# A helical minibinder against an ACT domain-containing protein

A tyrosine stands out from one strand of the target, an ACT domain-containing protein from an Acidobacteriota bacterium. In the starting complex, four side chains from the third and fourth helices of a 93-residue minibinder gather around it, while others meet a second tyrosine, a methionine and the neighbouring loops.

Target sequence: MPKTTQLTVSCENCPGTLARIAGILGKAKVNVLAFNASSAGAMGYIQFVVDNVKKAKKALTSEGISCYEELVLHVTLPNVPGALARFARKLAAKDINIGAGYQTTAKGSGRASVVLAVSHLDSAARTR

Starting binder: SIRALFQKLIDKLKAASEGQVPAALREIVDDFREHPGVTSSSFKLFFGMVADSGLPQKQMFRLLDAFIRFVKEKPSTDAEADALVDRVLRTRQ

A model of the two together, with the target as the first chain:
Amino acid sequence: MPKTTQLTVSCENCPGTLARIAGILGKAKVNVLAFNASSAGAMGYIQFVVDNVKKAKKALTSEGISCYEELVLHVTLPNVPGALARFARKLAAKDINIGAGYQTTAKGSGRASVVLAVSHLDSAARTR
Amino acid sequence: SIRALFQKLIDKLKAASEGQVPAALREIVDDFREHPGVTSSSFKLFFGMVADSGLPQKQMFRLLDAFIRFVKEKPSTDAEADALVDRVLRTRQ
Repeated sequence: MPKTTQLTVSCENCPGTLARIAGILGKAKVNVLAFNASSAGAMGYIQFVVDNVKKAKKALTSEGISCYEELVLHVTLPNVPGALARFARKLAAKDINIGAGYQTTAKGSGRASVVLAVSHLDSAARTR
Repeated sequence: SIRALFQKLIDKLKAASEGQVPAALREIVDDFREHPGVTSSSFKLFFGMVADSGLPQKQMFRLLDAFIRFVKEKPSTDAEADALVDRVLRTRQ
């Protein structure tokens, strides 16, 4: 199972924020493979998995946007009821905590792409 | 406790007038440097506490930006900490 780098940025919680930040990445020809945007009150944060971490960091830094990296699990699961629960139970059985999760799935697709920020990433990466 | 640290840092910025913000942020960065719990794993706790703090949005953004820059840069000298604070203050929010 692949490990990948997730980038985290903080931002305002207002219209246009995701467009601006994703636009920075698009101008740098960086593709966003998955993202999660979260907010509380006037503030938000965005987590990205991208196809080129070095270019993404450079583009964000050039626009004055700081980000940090962390390694996450990026897995493909069957796109069927119960698949996420079964995988999550396997992680729980290993005492692996899930700190964040987001999924990208097209309707009708047989596969779902799932990003999980976890404790004990090496152990999580060996989980089927 | 990391939660107690984060509340203390929020309170420092709450008490600061605009002219006092640079010094308050510098103290906050110094406190980050002294506490091993200030890592990417504590970001969501800090984010939640800042978002619930009642601070003006400008100051909330400054705290979160300082945290993110700290985790990325891990400043180890006074000059690096000063530079981090300068970048936070120059960032449009």

The structures and changes in binding described here all come from computation, and none has been measured. Each design makes one substitution in the template, the best binder so far, and is compared with it.

## Helices 3 and 4 against the target's strands

The first design, K44S, is predicted to bind far more weakly than the starting binder. In the template, K44 extends from helix 3 and lies against the target's Y45. With serine there, the binder can no longer be placed reliably. Lysine has a long hydrocarbon stem that can cover an aromatic ring, and serine is probably too short to do the same.

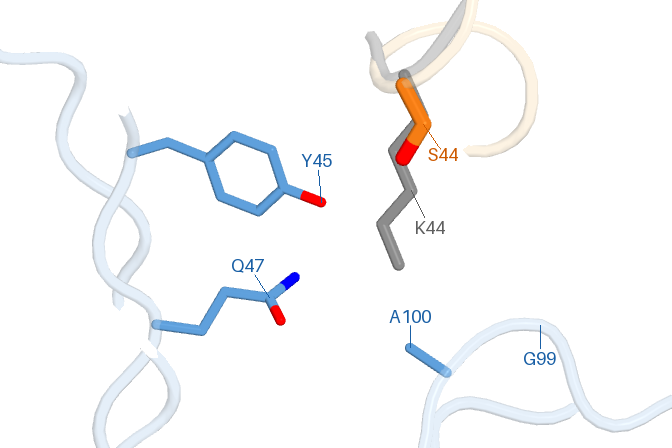
K44S, with the old side chain in gray, the new one in orange and target residues Y45, Q47, G99 and A100 in blue. Here and below, any dashes link polar atoms that lie close in one sampled model; the description keeps to bonds found in a majority of the models.

With L64Q, on helix 4, computed binding drops sharply. The leucine sits against the target's S10 and M43, whereas the glutamine variant has no dependable docked structure. A likely cause is that a polar amide must give up water to occupy a spot suited to hydrocarbon.

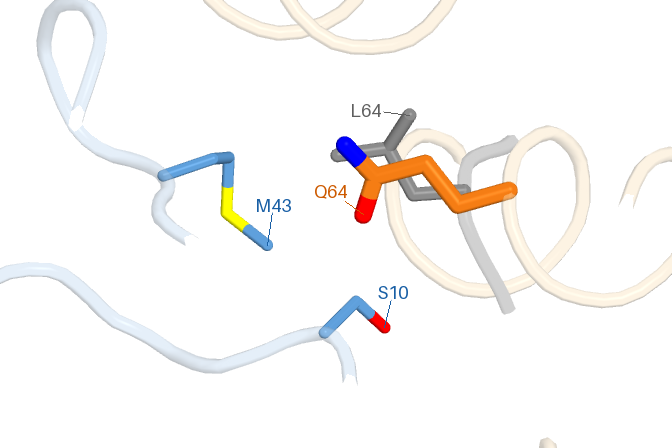
L64Q beside target residues S10 and M43.

S40F lowers computed binding. This small serine on helix 3 touches the target's Y68. Phenylalanine might seem a natural partner for a tyrosine, but the resulting complex is uncertain, perhaps because there is too little room for another ring.

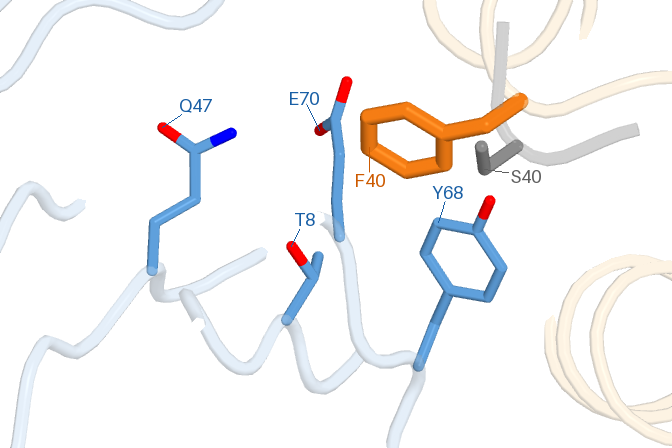
S40F with target residues T8, Q47, Y68 and E70.

The V71I design is predicted to bind more tightly, and it becomes the template. Both side chains reach from helix 4 to the target's Y68. Isoleucine keeps valine's branched, nonpolar character and adds one carbon, which plausibly makes an existing fit snugger.

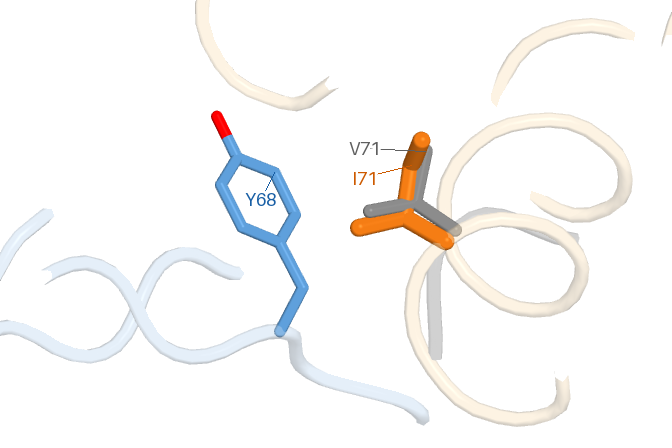
V71I next to the target's Y68.

F43V sends computed binding steeply down. From helix 3, the phenylalanine spans the target's T8, Y45 and Y68, linking both tyrosines. The valine variant yields no trustworthy arrangement of the two proteins. Valine is also hydrophobic, so the missing ingredient is probably the ring's reach and flat surface.

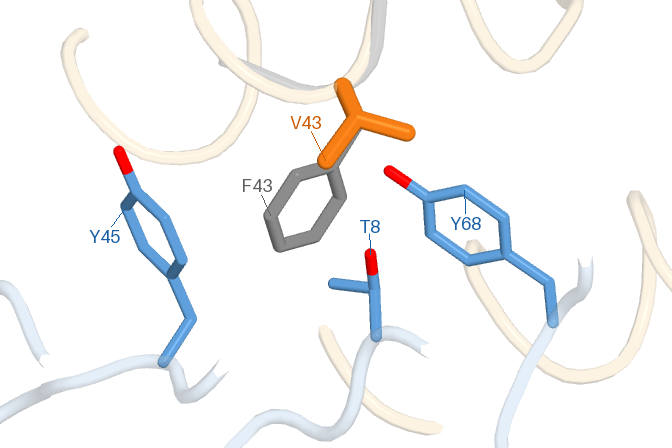
F43V laid onto the earlier design's pose, with target residues T8, Y45 and Y68.

## Charged side chains around the interface

R69A leaves computed binding about where it was. The arginine on helix 4 rests against S66 in a target loop, and alanine keeps no consistent contact. Elsewhere, the binder's Q57 shifts its packing from target A42 to M43, and its F61 picks up target C11 and E12. Meanwhile, binder L64 leaves M43, and binder D65 loses its hydrogen bond to S66. These changes may offset one another, and the template keeps its arginine.

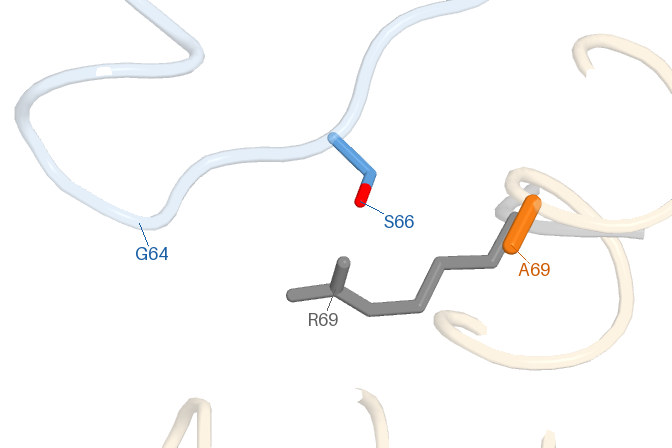
R69A near target residues G64 and S66.

For K44T, the prediction is much weaker binding. The lysine's contact with target Y45 gives way to a complex too uncertain to interpret. Threonine has one more carbon than serine, but both lack lysine's length and charge, and both are less comfortable in a helix. Any of these differences could contribute.

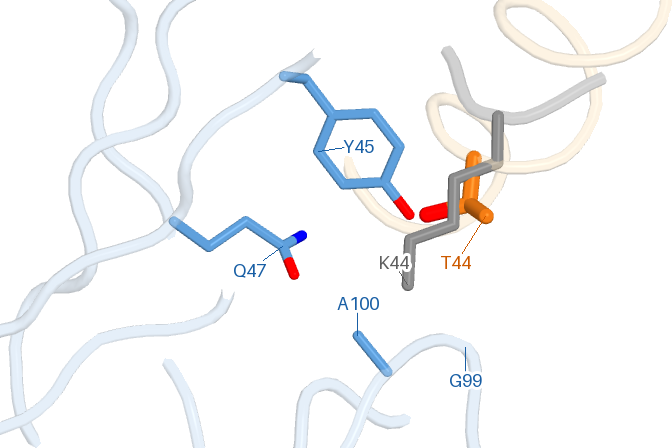
K44T with target residues Y45, Q47, G99 and A100.

Reversing a charge on helix 4 with D65K causes a large fall in computed binding. The aspartate forms a hydrogen bond with the target's S66, while the lysine variant finds no well-defined position on the target. That bond also disappears in R69A at no overall cost, so the trouble may lie more with lysine's positive charge or length.

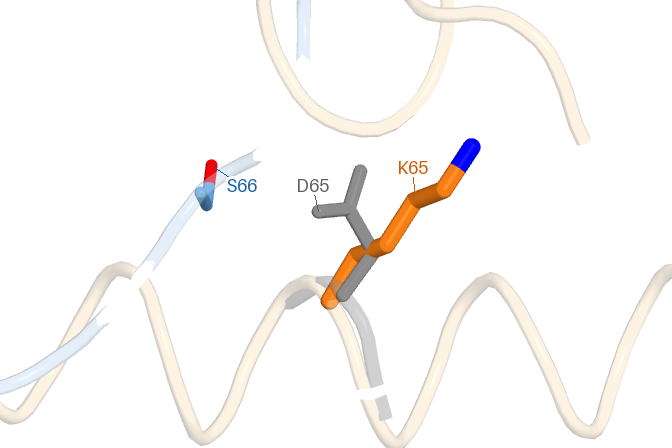
D65K beside the target's S66.

With K72Q, computed binding rises sharply. The lysine on helix 4 donates a hydrogen bond to the target's T61. Glutamine instead lies against target Y68 and hydrogen-bonds to both the backbone and the side chain of target E69. The binder's S40 also gains a contact with target E70. An amide can both donate and accept hydrogen bonds, which probably suits this stretch of strand. K72Q joins V71I in the template.

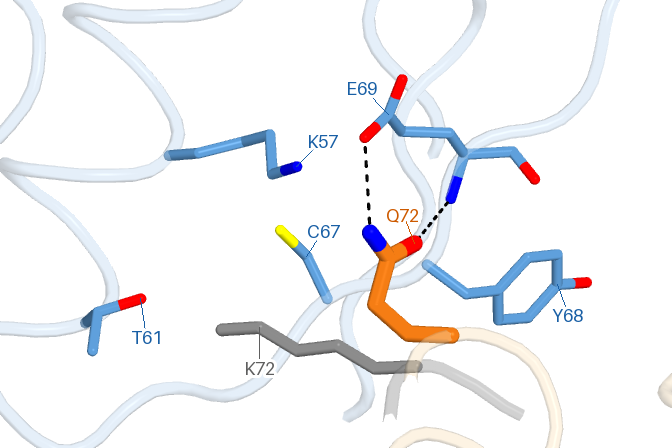
K72Q among target residues K57, T61, C67, Y68 and E69.

## Around the target's methionine

The M60E design is predicted to bind more weakly. On helix 4, the binder's methionine meets the target's M43, and glutamate still touches the same residue. The loss therefore seems to come from chemistry, since a charged carboxylate is a poorer neighbour for a greasy side chain than another methionine is.

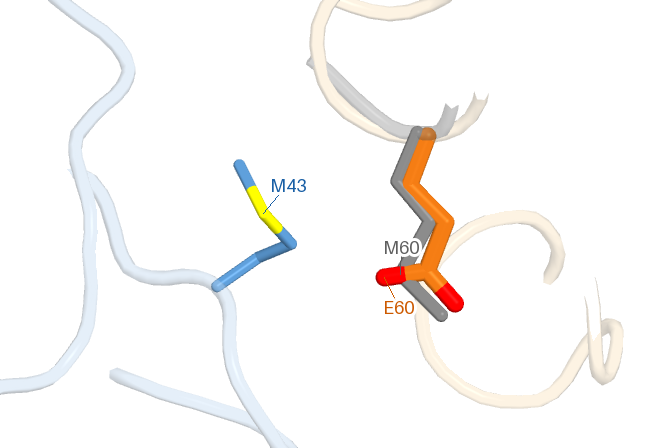
M60E next to the target's M43.

F47Q takes computed binding a long way down. The phenylalanine on helix 3 covers a broad target patch made of S39, A40, M43, G44 and Y45. With glutamine, how the binder would sit is unclear. The target's glycine has no side chain, which likely leaves a shallow surface that a flat ring fills much better than a flexible polar group.

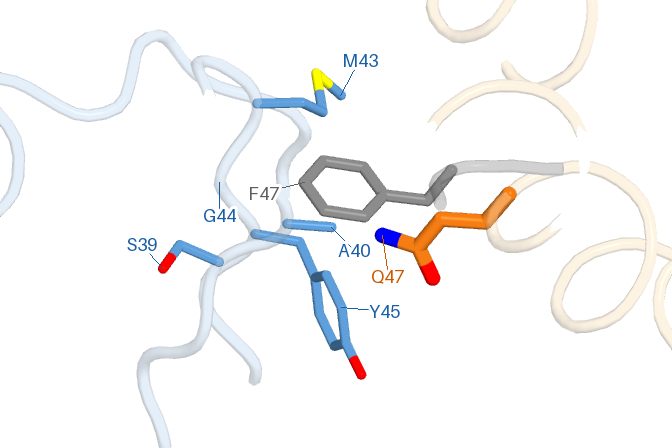
F47Q with target residues S39, A40, M43, G44 and Y45.

## The target's S66 loop and the nearby tyrosines

R69H makes no appreciable difference to computed binding. Histidine preserves arginine's contact with target S66 and adds a hydrogen bond to it, but the binder's D65 loses its own bond to that serine. Binder A51 gains target M43, while binder F47 and L64 lose target S39 and M43, respectively. It looks like an even trade, and the template is unchanged.

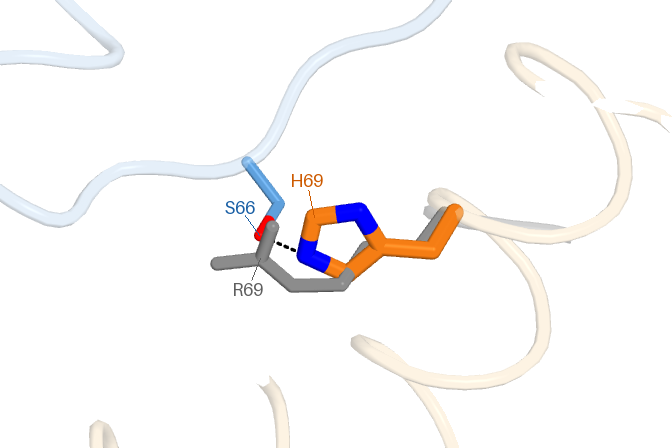
R69H beside the target's S66.

The S40W design is predicted to bind far more weakly. The serine touches target Y68 and E70, whereas tryptophan contacts target T8 and Y68 and forms a hydrogen bond with E70. Its neighbours on helix 3 lose out, however: F43 comes away from T8 and Y68, and K44 from target Y45. Together with S40F, this suggests that a bulky residue here crowds out contacts worth more than those it makes.

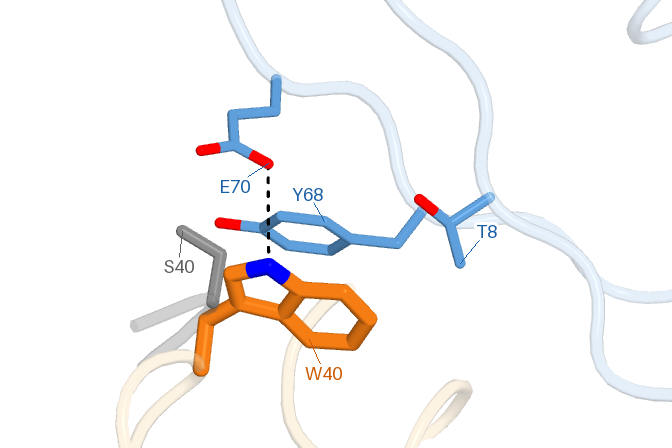
S40W with target residues T8, Y68 and E70.

F43Y adds a hydroxyl group, and computed binding falls heavily. Phenylalanine nestles among the target's T8, Y45 and Y68, but the tyrosine variant cannot be docked with any certainty. The ring's tip may have neither the space nor a hydrogen-bond partner for a hydroxyl. With valine also disfavoured, this position appears to need a close match in shape.

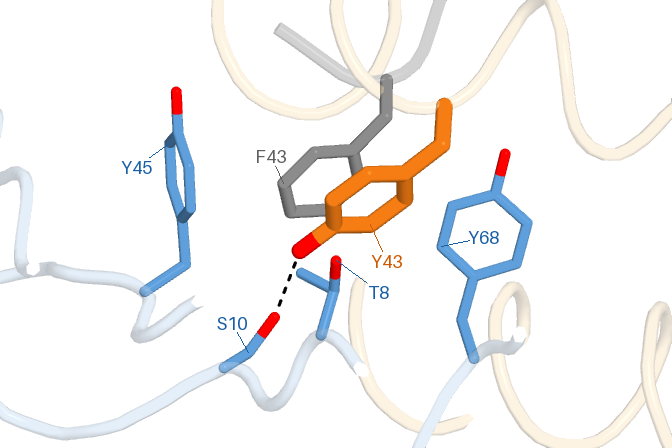
F43Y among target residues T8, S10, Y45 and Y68.

Computed binding goes up with R69L, which is carried into the template. Leucine lies against target S66, as arginine does, and the contacts change elsewhere. R92, in the binder's terminal loop, gains hydrogen bonds to the backbone and side chain of target S10, and binder A51 reaches target M43. Binder L64 loses M43, and binder D65 loses its bond to S66. The R92 bonds do not appear with alanine or histidine at position 69, so they may contribute to the gain.

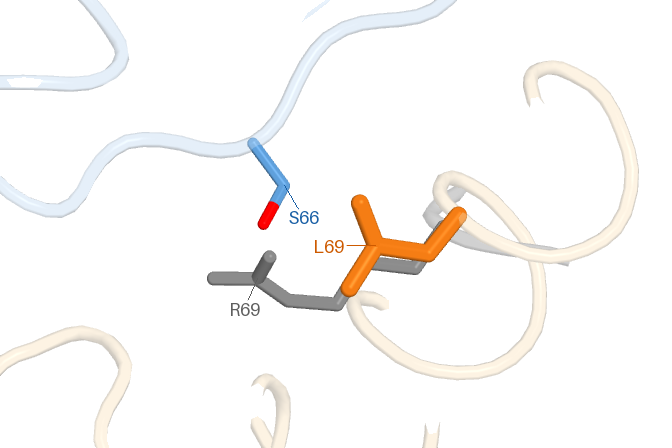
R69L next to the target's S66.

Changing that leucine again, with L69S, gives essentially the same predicted binding. Serine only grazes target S66, so leucine's closer packing is unlikely to be the whole reason for its advantage over arginine. The local contacts do not explain the pattern at this position. Leucine stays in the template.

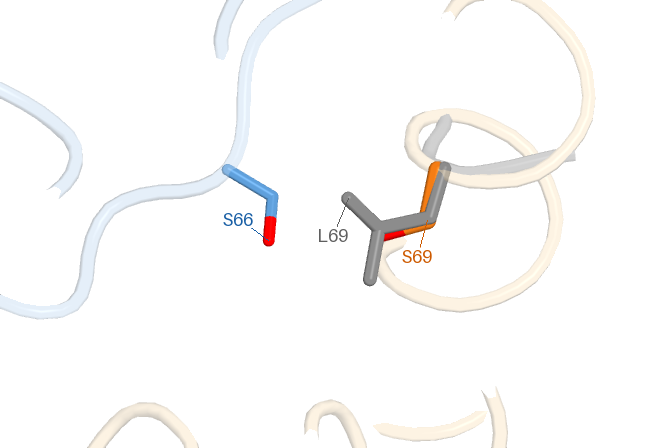
L69S beside the target's S66.

With T91L, in the binder's terminal loop, computed binding holds steady. Threonine makes only glancing contact with target G64 and S66, while leucine settles against G64. The binder also gains hydrogen bonds from K44 to the backbone of target G99 and from D65 to target S66. The added contacts bring no clear benefit, and the substitution is not kept.

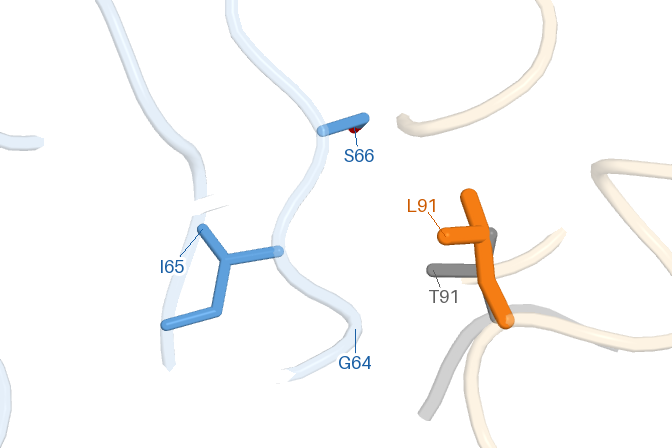
T91L with target residues G64, I65 and S66.

## The interface as a whole

The best design in the series carries R69L+V71I+K72Q, all on helix 4, and is predicted to bind far more tightly than the starting binder. Its complex is modelled with confidence.

Final binder: SIRALFQKLIDKLKAASEGQVPAALREIVDDFREHPGVTSSSFKLFFGMVADSGLPQKQMFRLLDAFILFIQEKPSTDAEADALVDRVLRTRQ

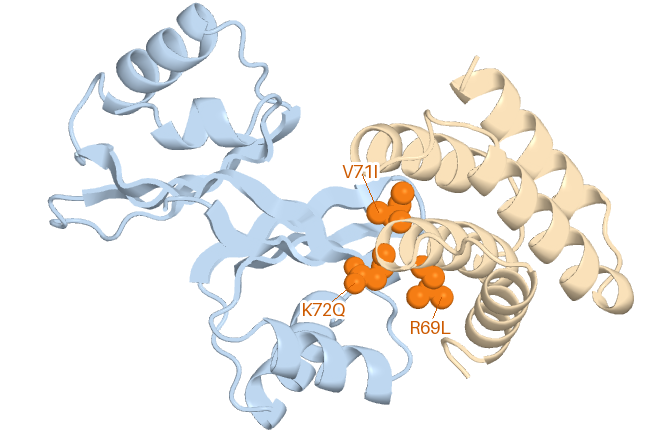
The whole final complex, with the target in pale blue, the binder in pale orange and the side chains changed by R69L+V71I+K72Q as orange spheres.

Against this target, the predictions favour a closely fitted, largely nonpolar centre. On binder helix 3, that means phenylalanine at 43 to bridge the two tyrosines, phenylalanine at 47 over the patch around target G44, a long lysine at 44 along target Y45, and a small residue at 40. On helix 4, they favour hydrophobic side chains at 60 and 64, isoleucine at 71 against target Y68, and glutamine at 72 to hydrogen-bond with target E69.

Binder positions 69 and 91 are more forgiving: leucine and serine do about equally well at 69, as do threonine and leucine at 91. The changes to avoid, according to the predictions, are large rings at 40, valine or tyrosine at 43, short polar residues at 44, polar or charged replacements at 47, 60 and 64, and lysine in place of the aspartate at 65.